Reshaping a nanobody against tetratricopeptide repeat protein 39A

The target is tetratricopeptide repeat protein 39A from Autobranchia, possibly just one domain of it. The site is largely helical and mixes charged side chains with hydrophobic ones.

Target sequence: MKKKPPTQEYCRLLTLELIFLWHAFPTCTLEELRPYLDVCDMQTDPKVFHLKCLLEGSIFKELGETQMAIQCLDESIARHHGLKEDYHVPAFAQFELASVYMRDPQME

Starting nanobody: QVQLQESGGGLVQAGGSLRLSCAVSGITVSNAGIYWYRQAPGKQRELVAIILRDGRTVYADSAKGRFTISRDNTKNTVYLQMDNLKPEDTAVYYCNASPNLQQYWGQGTQVTVSS

Structure prediction before any mutation:
């Protein structure tokens, strides 16, 4: 394998993905969600932005930032377009979008 | 060494305004998310506002429409403009950063809003 080992910031993003997949974000306090948002914010490699935007959108959802959540989740789906991996990302982003709409009656 | 120093607190009448400052040293302010928290006596510390590295902002429901977080990269400083202050805004206000997920806190600045 000629591939570099993953960066520490990307490893943190993958760890956050595991936390998301266990449905832990709704159980988190705002203080607990803040460092998760920091993990997303530190990512600079566009190759991971489909995943970053899913997690960021889910965090904004739990923070009550409805418009930012929708923007991030839409971007996650758009950035996955044409990728040959991580097919679960747009599926979860669609589920999170549905959850956002169900929580905020003004988005009807 | 990362250091945060709050200033601008004080006593203000309800309906008044204050601007808090968080002077940052040891890092460039745009390379970390900066957070404002507050803690009223006998209560848990609560998040008030966030400014992310890319400049996006997040507000707690209690702050929306009244508080504005902003950043001046030339002064390496983050501000919290607080308008239409209410007695329930009375608290010690702290700024916080977590570059590389290590938490750094300021000393706090007292805000007291009289009715």
């Amino acid at each position: 394998m000629k591939k570099k080992p993953p960066t520490q910031e990307y490893c943190r993003l993958l760890t956050l993905e595991l936390i998301f997949l266990w449905h832990a974000f709704p159980t988190c306090t705002l203080e607990e969600l803040r460092p998760y948002l920091d993990v997303c914010d530190m990512q600079t490699d566009p190759k991971v932005f489909h995943l970053k935007c899913l997690l960021e959108g889910s965090i904004f959802k739990e923070l009550g930032e409805t418009q930012m959540a929708i923007q991030c989740l839409d971007e996650s789906i758009a950035r996955h377009h044409g990728l040959k991996e991580d097919y679960h990302v747009p599926a979860f982003a669609q589920f999170e979008l549905a959850s956002v709409y169900m929580r905020d009656p003004q988005m009807e | 060494q990362v250091q945060l120093q709050e200033s601008g607190g004080g006593l203000v009448q309800a309906g008044g305004s204050l601007r808090l400052s968080c002077a940052v040293s040891g890092i460039t302010v745009s390379n970390a998310g900066i957070y404002w928290y507050r803690q009223a006596p006998g209560k848990q510390r609560e998040l008030v506002a966030i400014i992310l590295r890319d400049g996006r902002t997040v507000y707690a429901d209690s702050a929306k429409g009244r508080f504005t977080i902003s950043r001046d990269n030339t002064k390496n400083t983050v501000y919290l403009q607080m308008d239409n202050l209410k007695p329930e805004d009375t608290a010690v206000y702290y700024c916080n950063a977590s570059p590389n997920l290590q938490q750094y806190w300021g000393q706090g600045t007292q805000v007291t809003v009289s009715s």

All structures and binding outcomes here are computed predictions, not measurements. Residues are numbered sequentially along each chain, not by an antibody scheme. The starting nanobody is the current lead until a step improves on it.

Step 1 tries Arg53→Trp + Val58→Asn + Leu101→Val, and computed binding goes down sharply. In the current lead, Arg53 meets target Asp41, Val58 rests on target Phe60, and Leu101 lies against target Arg12 and Val39. Losing a positive charge and hydrophobic surface may both hurt, but the variant cannot be placed reliably.

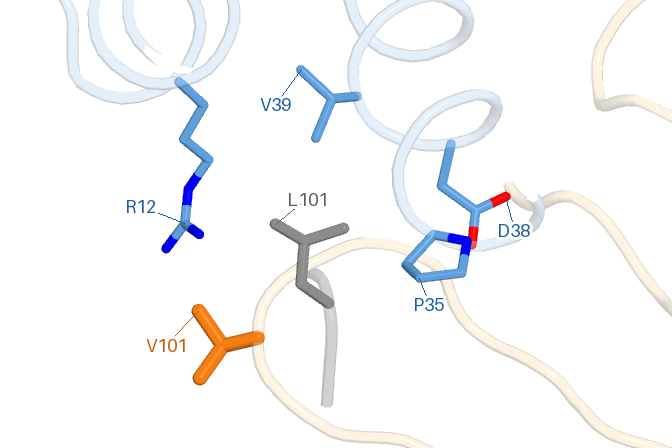
Leu101→Val on the earlier pose, with the old side chain gray, the new one orange, and target Arg12 and Val39 among the blue residues. In every panel, a dashed line is a polar contact in that particular model; a bond that most other predictions lack is treated as absent in the text.

With Gly33→Val + Thr57→Met + Asn96→Gln in step 2, the modelled interface deteriorates badly. The first two positions only graze the target, while Asn96 hydrogen-bonds to target Arg34. A longer amide might misalign that bond, though there is no dependable pose to check.

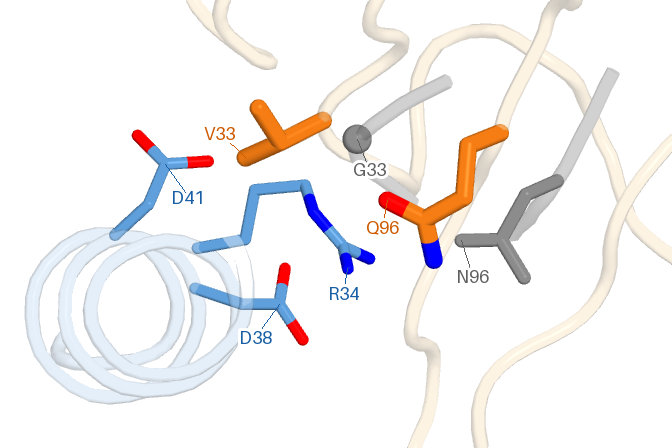
Gly33→Val and Asn96→Gln with target Arg34, Asp38 and Asp41.

Step 3, Arg56→Met + Ser98→Phe, has a strongly negative predicted effect. Arg56 forms a salt bridge with target Glu56, and Ser98 hydrogen-bonds to target Asp38. Neither nonpolar replacement can do the same, which may explain why no clear binding mode emerges.

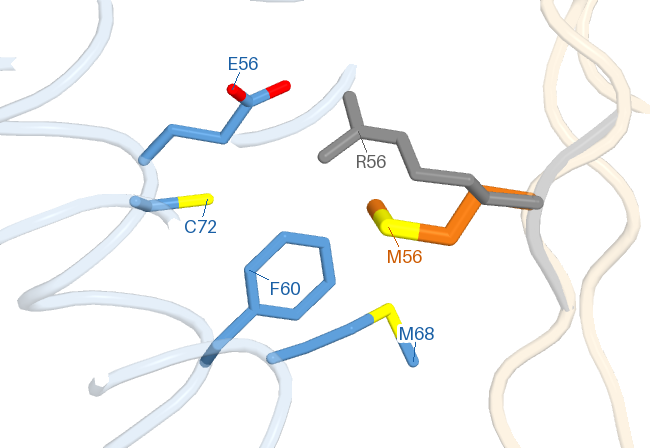
Arg56→Met on the earlier pose, with target Glu56, Phe60 and Met68.

Step 4 makes Gly33→Ala, and computed binding goes up. Glycine brushes target Asp41; alanine also brushes target Asp38, and binder Tyr35 gains a hydrogen bond to target Arg34. With so little direct contact, the methyl group may work by steadying CDR1. This becomes the current lead.

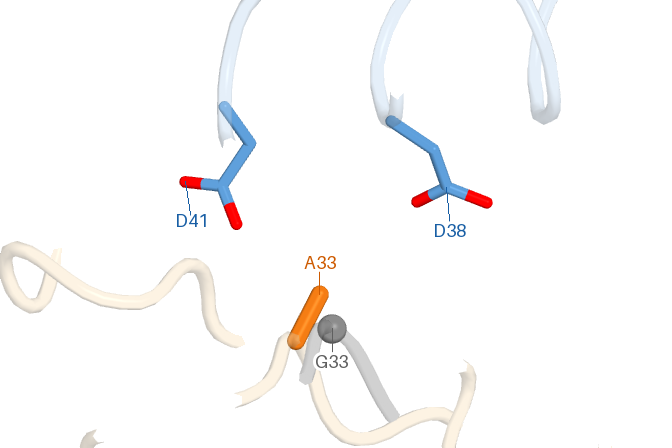
Gly33→Ala with target Asp38 and Asp41.

After Ala33→Lys + Tyr35→Trp + Arg56→Lys in step 5, the nanobody is far less likely to bind, by the model. Its placement is uncertain. Tryptophan lacks the hydroxyl of Tyr35, which hydrogen-bonds to target Arg34 and Asp38, and Lys56 may not reproduce arginine's pairing with target Glu56.

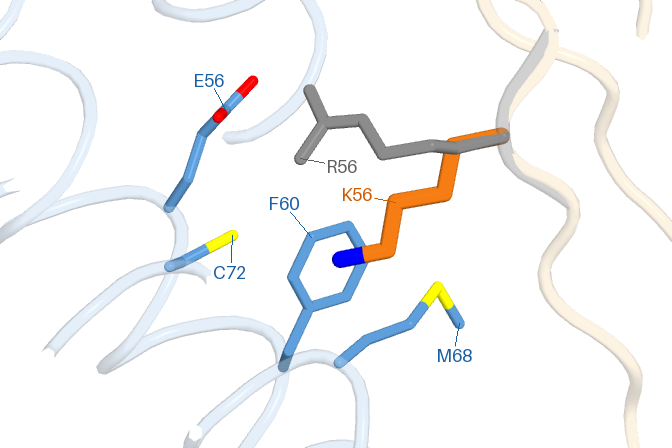
Arg56→Lys on the earlier pose, with target Glu56, Phe60 and Met68.

For step 6, Tyr35→Trp + Arg56→Gln + Val58→Thr, the predicted effect is strongly negative. No trustworthy complex results. The replacements remove the tyrosine hydroxyl, neutralize the partner of target Glu56 and put a polar group where valine meets target Phe60; any could contribute.

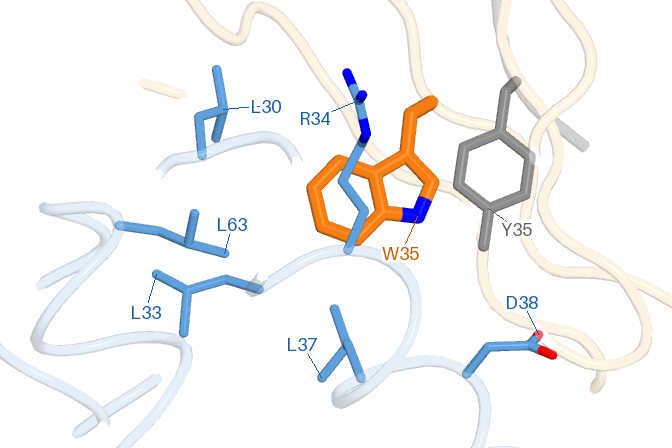
Tyr35→Trp with target Arg34, Leu37 and Asp38.

Step 7 introduces Ala33→Pro + Ile50→Tyr + Thr57→Ile, and computed binding falls steeply. All three original residues touch the target only lightly, and the variant has no reliable pose, so contacts do not explain the loss.

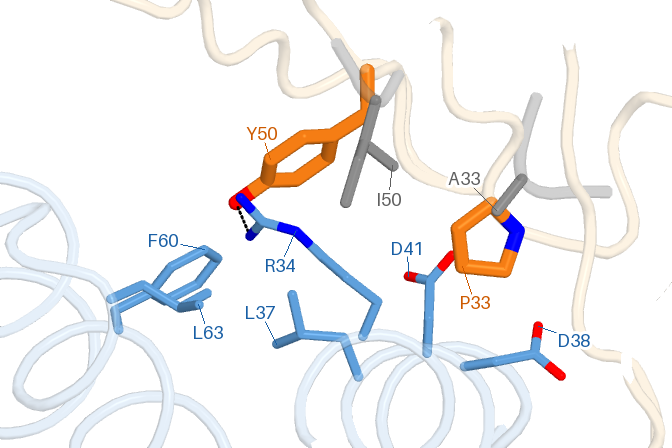
Ile50→Tyr and Ala33→Pro with target Leu37, Asp38, Asp41 and Phe60.

In step 8, Ala33→Asn + Asn96→Arg makes the modelled interface deteriorate severely. Arginine puts a positive charge where Asn96 hydrogen-bonds to target Arg34. Repulsion is plausible, but the complex is unresolved and position 33 changes too.

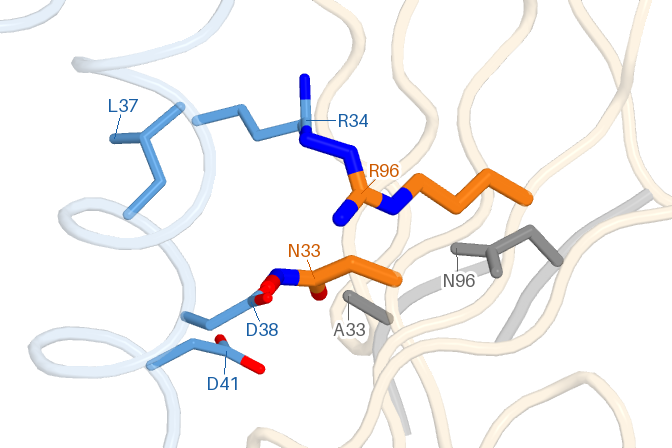
Ala33→Asn and Asn96→Arg with target Arg34, Asp38 and Asp41.

Step 9 tries Tyr59→Leu + Gln103→Leu, and computed binding goes down. Before and after, these positions merely skim target Glu65 and Arg34, respectively. Target Arg34 trades a hydrogen bond with binder Tyr35 for one with binder Ser98, which offers no clear explanation.

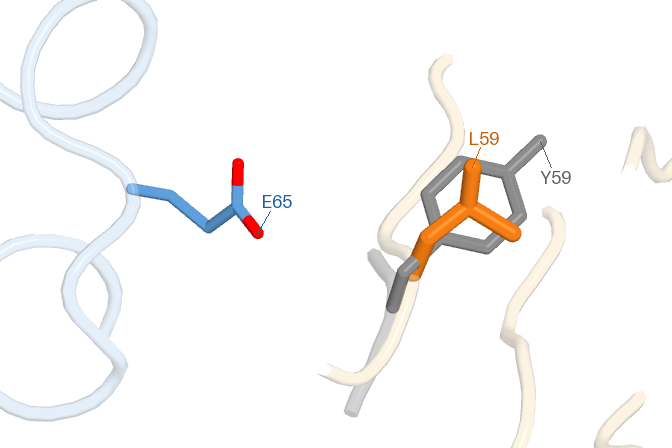
Tyr59→Leu with target Glu65.

With Ala33→Ile + Leu52→Phe + Tyr59→Lys in step 10, the modelled interface improves. Where Leu52 meets target Asp41, Phe52 also reaches target Glu56 and Phe60, plausibly because its broad ring suits an aromatic neighbor. Ile33 presses against target Asp38 and Asp41, and the Lys59 backbone hydrogen-bonds to target Gln71.

The pose shifts, bringing binder Leu47 onto target Glu65 and Met68, and binder Ile50 onto target Phe60. Binder Tyr37 leaves target Glu31, and binder Tyr35 loses its hydrogen bond to target Asp38. All three replacements pass into the current lead.

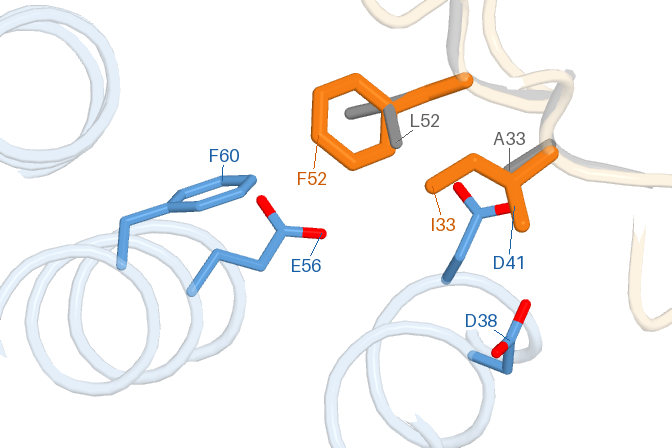
Leu52→Phe and Ala33→Ile, with the old binder laid onto the new pose beside target Asp38, Asp41, Glu56 and Phe60.

Step 11, Ile50→Trp + Asp54→Ser, leaves the nanobody much less likely to bind, by the model. Ile50 sits against target Phe60 and Met68, where tryptophan may be too bulky. Asp54, although near the like-charged target Asp41, makes a salt bridge with target Lys52 that serine cannot. The variant finds no convincing pose.

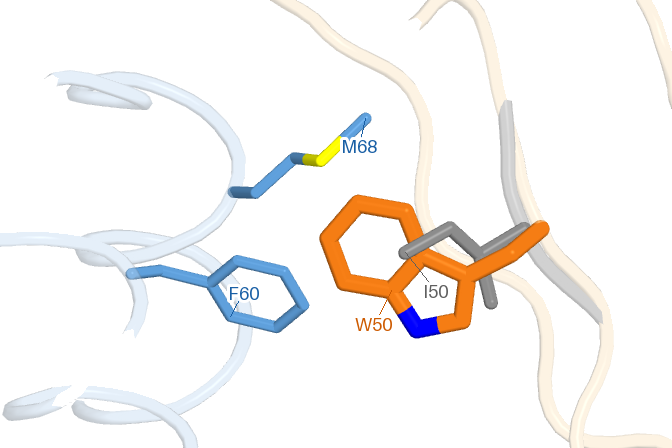
Ile50→Trp on the earlier pose, with target Phe60 and Met68.

Step 12 combines Arg53→Tyr + Arg56→Gln + Val58→Leu, and computed binding drops heavily. The arginines form salt bridges with target Asp41 and Glu56, while Val58 fits against target Phe60, Met68 and Gln71. Losing both charges is a likely cause, though the new contacts cannot be established.

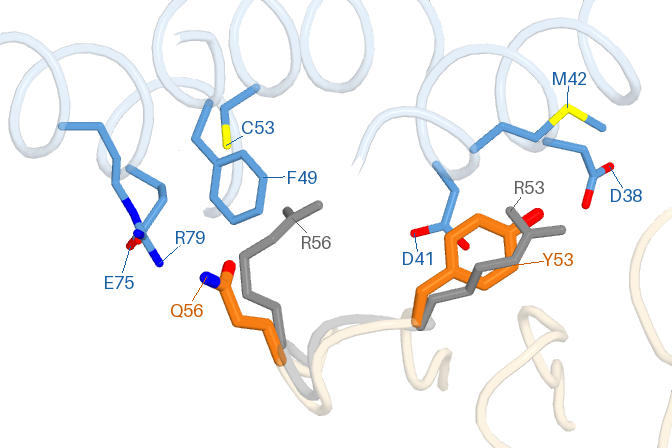
Arg56→Gln and Arg53→Tyr on the earlier pose, with target Asp41, Met42, Cys53 and Glu75.

For Arg53→His + Asp54→Tyr + Thr57→Asp in step 13, the predicted effect is strongly negative. His53 hydrogen-bonds to target Asp41 and still lies against target Met42, but Tyr54 makes scant contact, and the salt bridges to target Asp41 and Lys52 disappear. A backbone hydrogen bond from Asp57 to target Gln71 and a salt bridge from binder Arg56 to target Glu75 apparently cannot compensate.

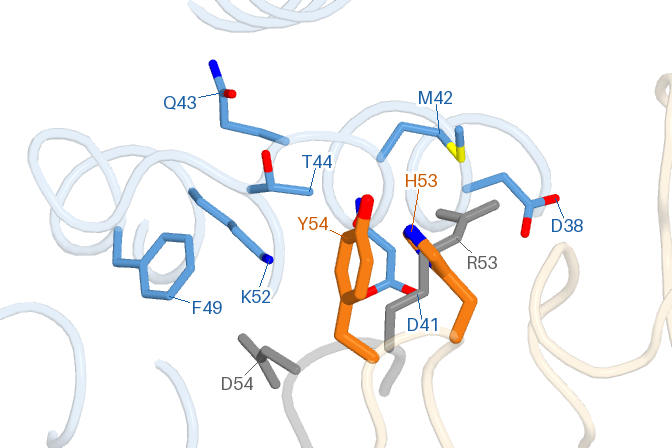
Arg53→His and Asp54→Tyr with target Asp41, Met42, Phe49 and Lys52.

Step 14 makes Ile33→Ala + Lys59→Tyr, and the modelled interface improves greatly. Ala33 exchanges isoleucine's packing for a backbone hydrogen bond to target Asp41, perhaps because a smaller side chain allows a closer approach. Tyr59 keeps the backbone bond to target Gln71. Elsewhere, binder Arg56 gains contact with target Cys53, while binder Tyr35 and Ser98 lose hydrogen bonds to target Arg34.

Both reversions enter the current lead, and neither can be credited alone. The design now differs from that of step 4 only by Leu52→Phe, so the predicted gain between those two belongs to phenylalanine.

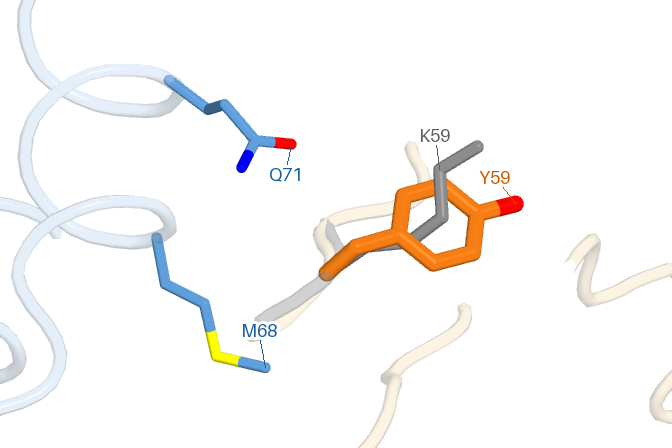
Lys59→Tyr with target Met68 and Gln71.

In step 15, Leu101→His leaves computed binding about level. Leucine lies against target Asp38 and Met42, whereas histidine only grazes target Arg12. Binder Ser98 regains its hydrogen bond to target Arg34, possibly offsetting the loss. The current lead stands.

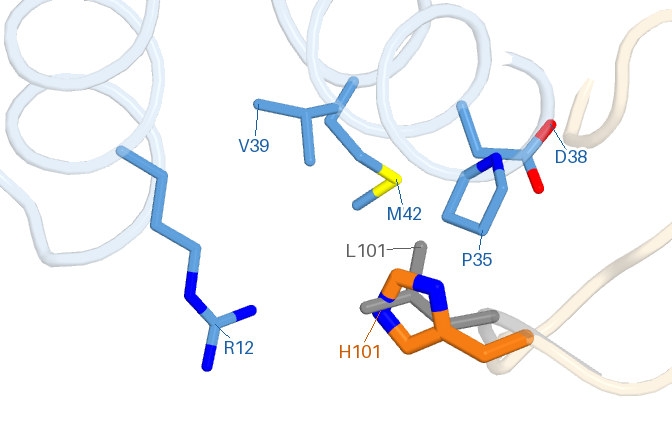
Leu101→His with target Arg12, Asp38 and Met42.

Step 16 tries Leu101→Ile, and the predicted effect is roughly neutral. Isoleucine keeps contact with target Met42 and swaps target Asp38 for Pro35, suggesting a tolerant position. Leucine is retained.

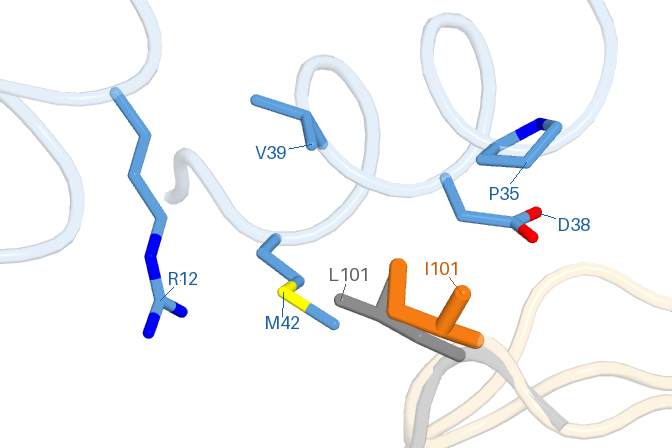
Leu101→Ile with target Pro35, Asp38 and Met42.

With Tyr35→Asn + Arg53→Phe + Ser98→Thr in step 17, the modelled interface deteriorates drastically. The binder gives up a ring resting on target Arg34 and the charge paired with target Asp41, while threonine may disturb serine's hydrogen bond to target Asp38. No credible pose is available to distinguish these causes.

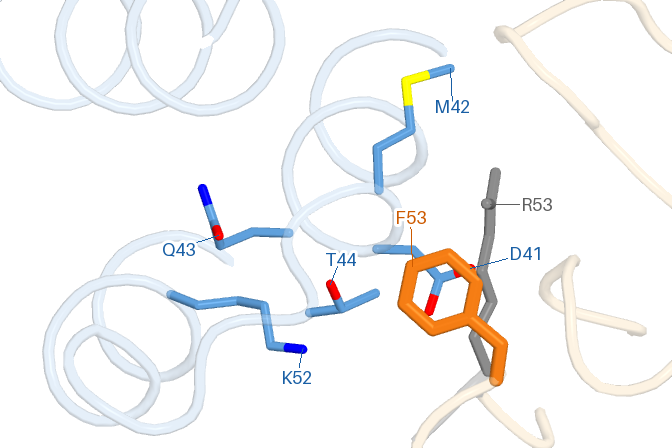
Arg53→Phe on the earlier pose, with target Asp41 and Met42.

The best design is that of step 14, carrying Gly33→Ala + Leu52→Phe. Its interface is confidently predicted, and its computed binding is far better than at the start.

Final nanobody: QVQLQESGGGLVQAGGSLRLSCAVSGITVSNAAIYWYRQAPGKQRELVAIIFRDGRTVYADSAKGRFTISRDNTKNTVYLQMDNLKPEDTAVYYCNASPNLQQYWGQGTQVTVSS

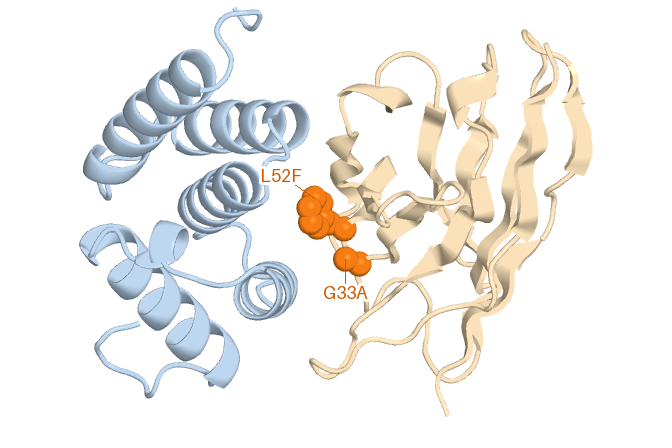
The whole final complex, with the target pale blue, the binder pale orange, and binder Ala33 and Phe52 as orange spheres.

The predictions favor an interface carried mainly by CDR2. The clearest preferences are phenylalanine at binder position 52, reaching target Phe60, and a small alanine at 33, beside target Asp41. Binder Leu47, Ile50 and Val58 supply aliphatic cover for target Met68.

Around them, the favored design pairs binder Arg53, Asp54 and Arg56 with the opposite charges of target Asp41, Lys52 and Glu56. It keeps binder Tyr35 and Asn96 against target Arg34, and the small hydroxyl of binder Ser98 at target Asp38, while binder position 101 accepts leucine, isoleucine or histidine. The predictions discourage neutralizing the charged trio, replacing Tyr35, or enlarging binder residues 50, 96 and 98, although these warnings all rest on combined replacements.